Client: How does an antibody grip a largely helical surface where acidic and basic side chains lie among leucines and isoleucines? My target is a response regulatory domain-containing protein from Streptomyces, possibly just one domain of it.

Target: MQRVLVVEHHTQVLSALADLVIEEPGLELSGIAGSAREAISLAREAQPDVVLIDVDEPGWKAQGLDRLIGDLLPQARIVRLTAASDPHLECLESPTNTPSILKTEIREFLRSITE

Starting antibody Fv: VH: QVQLQQSGPRLVRPSQTLSLTCAISGDSITSSHVSWSWIRQSPSRGLEWLGRTYLGTRWLNDYAVSVKSRITVNPDTSRNQFTLQLNSVTPEDTALYYCAREDDDGDLGGFGYWGQGTLVTVSS VL: QSALTQPASVSGSPGQSITISCTGTSSDIRYGLFLSWYQQHPDKAPKVLLYDASKRASGVSSRFSGSKSGNTASLTISGLQAEDQADYHCSSGIFSDPLVFGGGTKLTVL

Co-folded model of the target and the binder:
């Protein structure tokens, strides 16, 4: 059972991503965060195994929120979610080598980590 | 207008629990995108953030490392207030205590609203 | 000692610009996350000036500006006025602690 934290600034997208995690049998939703402060608090408290984090929010990207959470949770898998047409270019901008995935591909990704 | 009104004892004996209350008017303790903190100030240590409570996807707490083993910050939604409990106090806990509202990232940030302050002395 | 280091005092003459520094480790200030500046006059609660390192709080004069480079954030006050005489505090989240304040800086207007 992998525990998943979802970090997304758009409330409707956050809810949809949370529902996808709940639907996946090998996963448990450990929390949802709509702000950077909440994400950091939940990362410390819940100690998730996987963090799905929106990287389209410019303030979060500029602040390096994905890197900060990765430093707090060195054993967690940090997965960057984007609507950008080329996730490879987003990966090149990240200080970690954790891949970015398209939000439209998230269901397939979630299934892959339970296998 | 948002106002924070503090109450609680001003003298506490060593080893006892310091308890303070912050009543909120002009806002709700369940408001999104804010958090409710306790901060203290002393001549020797300056300003010290102690901890906060807030309603995100659920009620959450964060505490300063220096007091984490002794502190509890609790919301009281029925009275629209939050409390500080600091256990096992020593004279080093003597300080001016503030409650404050911190705004989340967005259009506002930082501690924009502060209570009036309560000087608490820890002495025999 | 605070994890965020500020000079104990700074001074300036009316009309001048002054800068107050707030220095931590690279993880404390590197992202500018939760970094704020406060002004505190005697016997009053602190008043927020800047948040996110450089964004001015509502009603704060454009004479106050902020920047961050590496592990040092700076508050700059231009056109110094007598009313600017106060204590100034920075705050930031750091890697090991959700929020800390700097030691504070006393600004004297000569």

Consultant: It has to accommodate both charges while covering the hydrophobic groups between them. The complexes we discuss are modelled and the outcomes predicted from them, so nothing is measured. H: and L: mark the antibody's heavy and light chains, target residues have no prefix, and numbering is sequential along each chain. Each trial is compared with the reference, the best design so far.

Client: What happens with threonine in place of L:Asp52, in CDR-L2?

Consultant: Predicted affinity is about the same, so the reference stands. Either side chain only grazes Gln63, which suggests little is at stake in this pose.

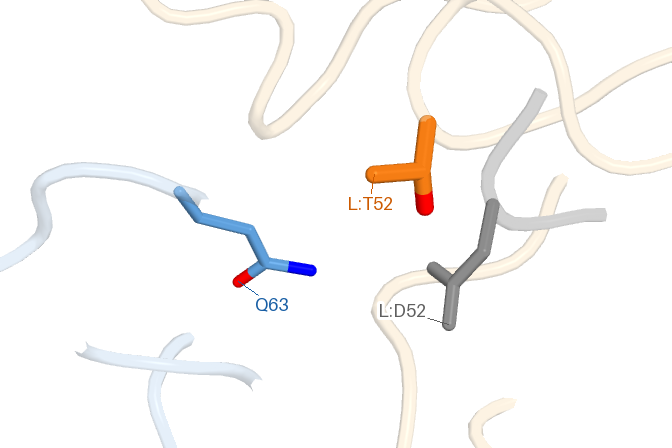
Threonine (orange) in place of L:Asp52 (gray), with the target's Gln63 in blue. Each close-up shows one of several predicted models, with close polar atoms joined by dashes; the text counts only contacts that most of the models share.

Client: And tyrosine in place of H:Gly56, in CDR-H2?

Consultant: That variant is less likely to bind, by the model. Glycine lies just within reach of Glu38, while the tyrosine variant cannot be placed reliably. The loop may lack room for a ring, and glycine stays.

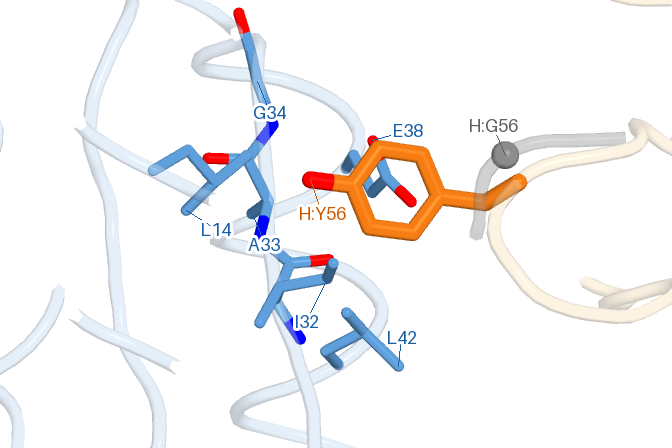
Tyrosine in place of H:Gly56, overlaid on the reference pose near Leu14, Ile32, Ala33, Gly34, Glu38 and Leu42.

Client: What about valine in place of H:Tyr54, in the same loop?

Consultant: It is predicted to be harmful. Tyrosine rests against Glu38 and hydrogen-bonds to Ser41. The variant's pose is uncertain, but short, nonpolar valine probably cannot do both jobs.

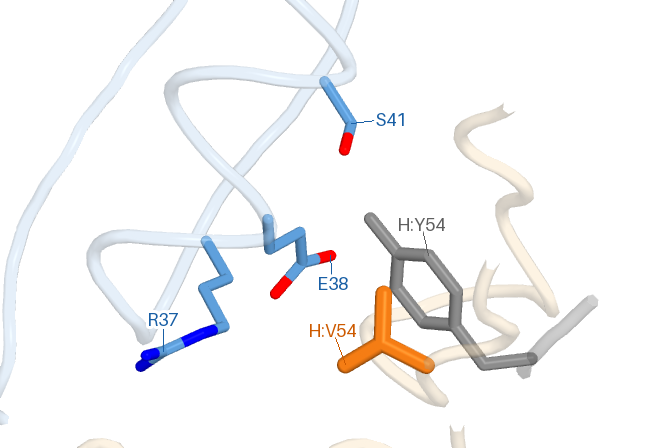
Valine in place of H:Tyr54, with Arg37, Glu38 and Ser41.

Client: Asparagine in place of H:Arg58, also in CDR-H2?

Consultant: Predicted affinity is lower. Arginine forms a salt bridge with Glu45, which neutral asparagine cannot supply. That loss is the likely cause, though no dependable pose emerges for the variant.

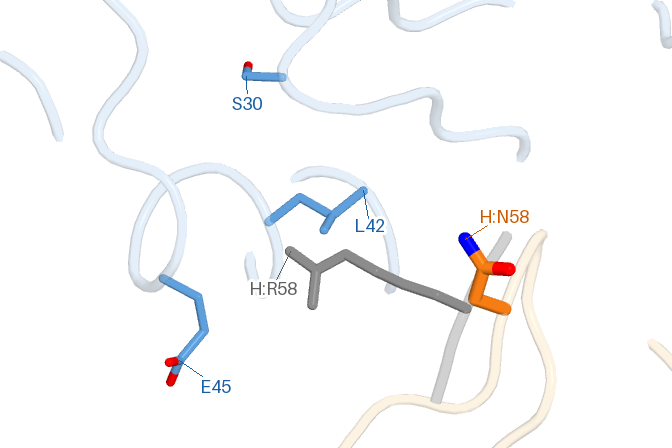
Asparagine in place of H:Arg58, with Ser30, Leu42 and Glu45.

Client: How does phenylalanine in place of nearby H:Leu60 fare?

Consultant: The variant is expected to be a stronger binder and becomes the reference. Leucine lies against Glu38 and Leu42; phenylalanine keeps both and adds Ser41. Broader coverage of the helix may explain the gain, although H:Thr57 loses a hydrogen bond to Glu38.

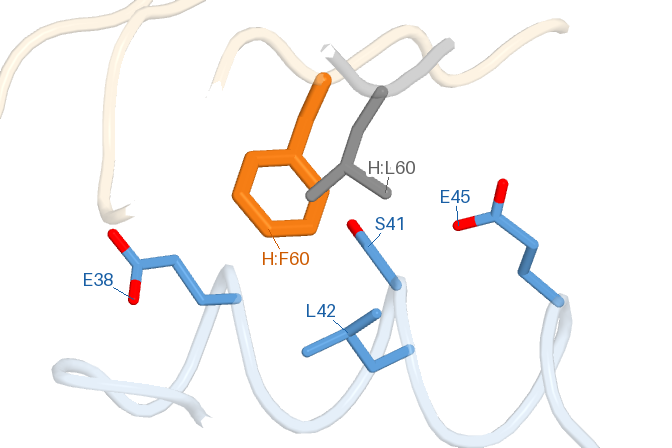
Phenylalanine in place of H:Leu60, with Glu38, Ser41, Leu42 and Glu45.

Client: And tyrosine in place of H:Arg52, in CDR-H2?

Consultant: By the model, that design is far less likely to bind. The arginine sits against Arg37 despite their shared positive charge, and with tyrosine the pose becomes uncertain. Guanidinium groups can stack, especially with acidic residues nearby, so this apparent repulsion may be a useful contact.

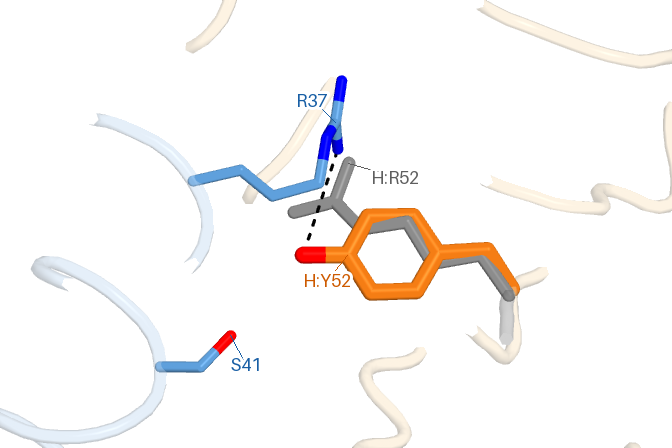
Tyrosine in place of H:Arg52, with Arg37 and Ser41.

Client: What does isoleucine in place of L:Tyr31 do in CDR-L1?

Consultant: It is predicted to be harmless, but brings no gain and is not kept. Tyrosine leans on Arg67, whereas isoleucine makes no lasting contact, so the ring's packing seems dispensable.

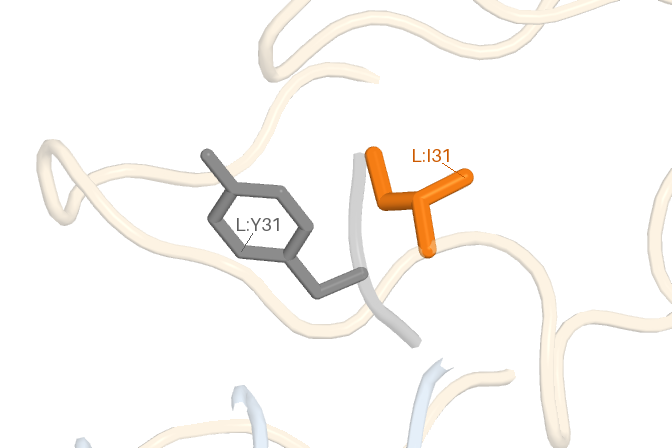
Isoleucine in place of L:Tyr31, with the reference binder overlaid on the new pose.

Client: Suppose we combine lysine in place of H:Tyr54 with glutamate in place of H:Phe60?

Consultant: Predicted affinity is much lower. Between them, the rings cover Arg37, Glu38, Ser41 and Leu42, and tyrosine hydrogen-bonds to Ser41 and the Arg37 backbone. The variant has no trustworthy pose. Burying charges there is probably costly, but neither replacement can be blamed alone.

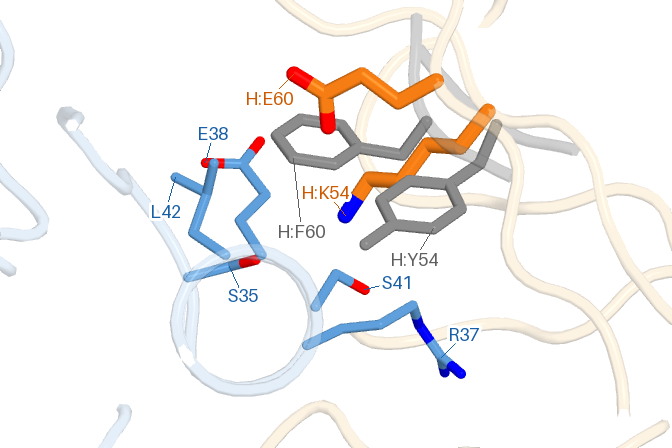
Lysine in place of H:Tyr54 and glutamate in place of H:Phe60, overlaid on the reference pose near Ser35, Arg37, Glu38, Ser41 and Leu42.

Client: Glycine in place of L:Ser27, in CDR-L1?

Consultant: The design is about as likely to bind, by the model, and serine stays. Its glancing contacts with Leu68 and Asp71 disappear. Meanwhile L:Tyr31 gains packing against Asp71 and L:Phe95 loses it against Leu72, perhaps an even trade.

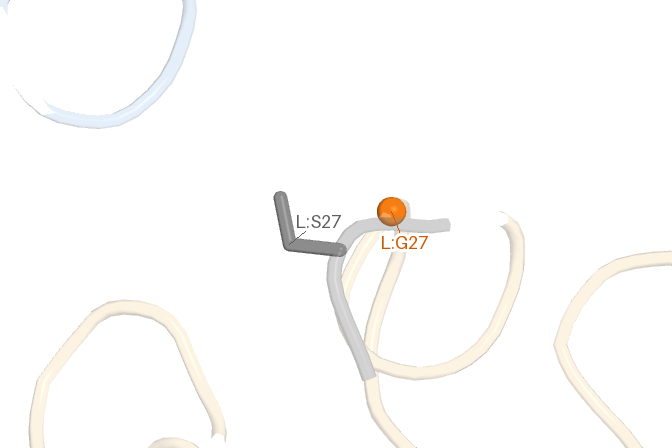
Glycine in place of L:Ser27, with the reference binder overlaid on the new pose.

Client: What about glutamate in place of L:Gly93, in CDR-L3?

Consultant: This replacement is predicted to be helpful and joins the reference. Glycine has no consistent contact, while glutamate reaches Ile40 and forms a salt bridge with Arg44. Its methylene groups plausibly suit the hydrophobic residue as its carboxylate meets the charge one helical turn along.

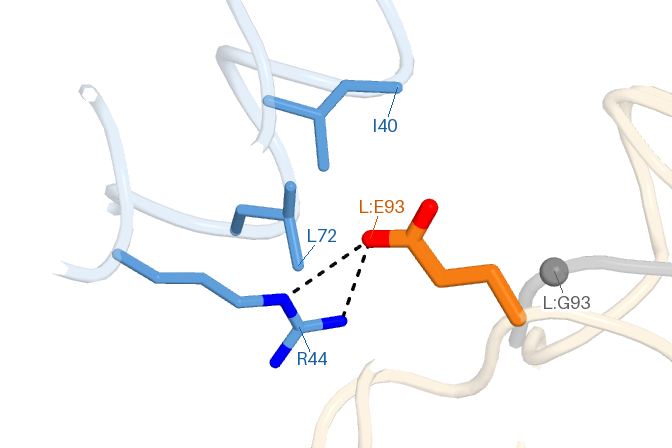
Glutamate in place of L:Gly93, with Ile40, Arg44 and Leu72.

Client: And arginine in place of H:Glu102, in CDR-H3?

Consultant: That is expected to be a far weaker binder. A salt bridge with Arg37 gives way to neighboring positive charges. The disturbance appears to spread, since L:Glu93 loses Ile40 and Arg44, and L:Tyr31 loses Arg67. Glutamate stays.

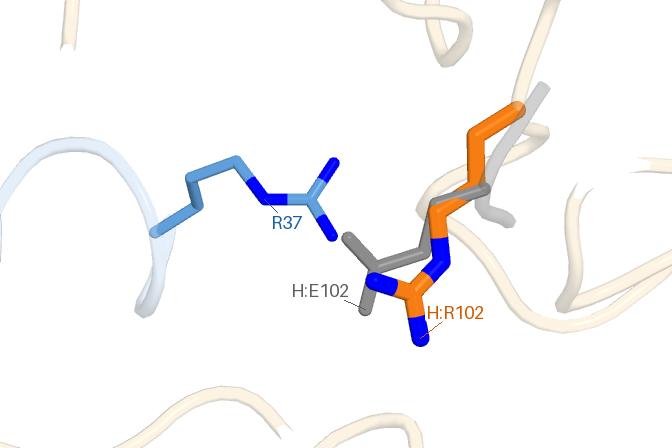
Arginine in place of H:Glu102, with Arg37.

Client: What if we now put leucine in place of H:Phe60?

Consultant: Predicted affinity hardly changes, and the reference keeps phenylalanine. Leucine holds Glu38 and Leu42 but gives up Ser41, while H:Thr57 regains its hydrogen bond to Glu38. The ring's earlier advantage may depend on the surrounding design; these contacts do not explain the difference.

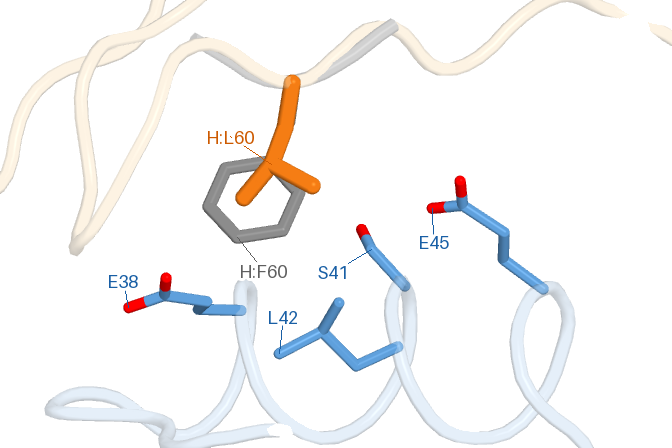
Leucine in place of H:Phe60, with Glu38, Ser41, Leu42 and Glu45.

Client: How about serine in place of H:Thr57, in CDR-H2, together with serine in place of L:Tyr31?

Consultant: Predicted affinity is higher, and both enter the reference. H:Ser57 gives up threonine's contacts with Ile32, keeps the backbone hydrogen bond to Glu38 and adds one from its side chain. L:Ser31 touches Gly64 instead of Arg67, Leu68 and Asp71. Elsewhere, the L:Arg30 backbone bonds to Arg67 and L:Asp52 meets Lys61, though L:Lys68 nears the like-charged Arg67. A smaller side chain may let the light chain settle differently, but the credit belongs to the pair.

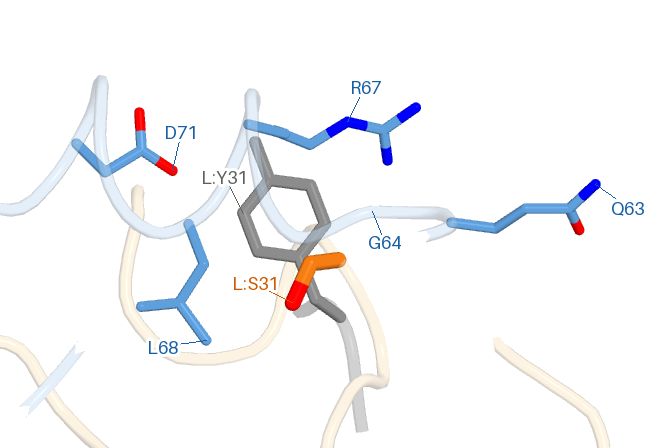
Serine in place of L:Tyr31, with Gln63, Gly64, Arg67, Leu68 and Asp71.

Client: And phenylalanine in place of H:Tyr54, with tyrosine in place of L:Ser31?

Consultant: Together they are predicted to be harmful. H:Phe54 still covers Arg37 and Glu38 but lacks the hydrogen bonds to Ser41 and the Arg37 backbone. L:Tyr31 touches Gly64, Arg67 and Leu68, while L:Arg30 loses its bond to Arg67 and L:Leu33 leaves Leu68. Either the missing hydroxyl or the added bulk could be responsible.

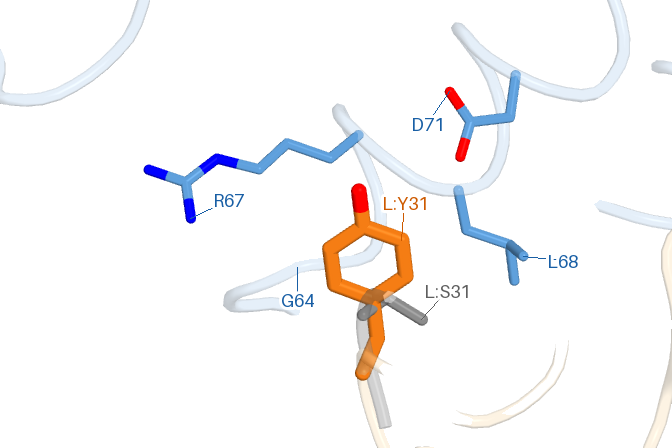
Tyrosine in place of L:Ser31, with Gly64, Arg67, Leu68 and Asp71.

Client: What about tyrosine in place of H:Gly109, in CDR-H3, plus asparagine in place of L:Ser27?

Consultant: The model makes that variant less likely to bind. Neither residue at H:109 holds the target, and asparagine loses serine's faint touch on Asp71. L:Phe34 trades Ala36 and Lys61 for Leu68, and L:Arg30 loses its bond to Arg67. The effect looks indirect and cannot be assigned to one replacement.

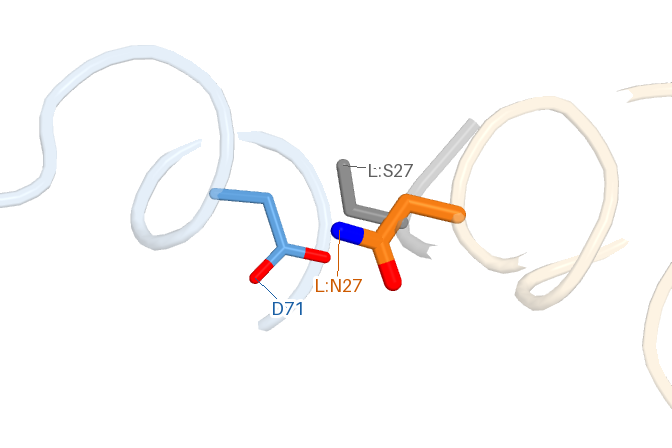
Asparagine in place of L:Ser27, with Asp71.

Client: Which design ranks best overall?

Consultant: The one carrying H:Ser57, H:Phe60, L:Ser31 and L:Glu93. It is expected to be a far stronger binder than the start, with moderate confidence in its modelled interface.

Its sequence: VH: QVQLQQSGPRLVRPSQTLSLTCAISGDSITSSHVSWSWIRQSPSRGLEWLGRTYLGSRWFNDYAVSVKSRITVNPDTSRNQFTLQLNSVTPEDTALYYCAREDDDGDLGGFGYWGQGTLVTVSS VL: QSALTQPASVSGSPGQSITISCTGTSSDIRSGLFLSWYQQHPDKAPKVLLYDASKRASGVSSRFSGSKSGNTASLTISGLQAEDQADYHCSSEIFSDPLVFGGGTKLTVL

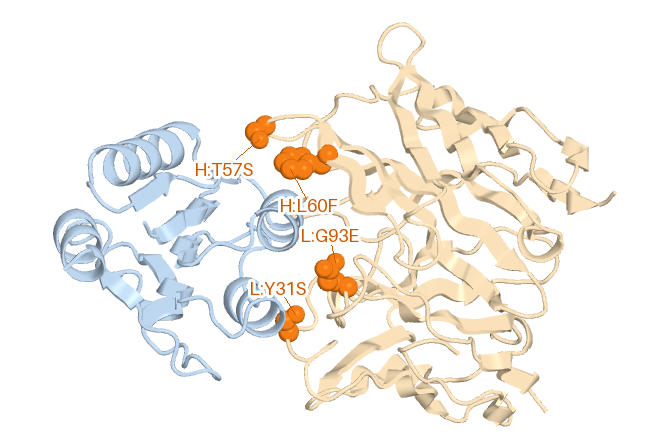
The whole complex, with the target pale blue, the binder pale orange and side chains that differ from the start as orange spheres.

Client: So what does this target want from a binder?

Consultant: The predictions favor matching the charges along one helix: glutamate at H:102 for Arg37, glutamate at L:93 for Arg44, and arginine at H:58 for Glu45. They also favor keeping H:Arg52 against Arg37, despite its charge. H:54 is best served by tyrosine, which both packs and hydrogen-bonds, and H:60 by a hydrophobic side chain over Leu42, with phenylalanine matching or beating leucine. Serines at H:57 and L:31 are favored as a pair.

They argue against a bulky ring at H:56, a positive charge at H:102, and exchanging the rings at H:54 and H:60 together for charged residues.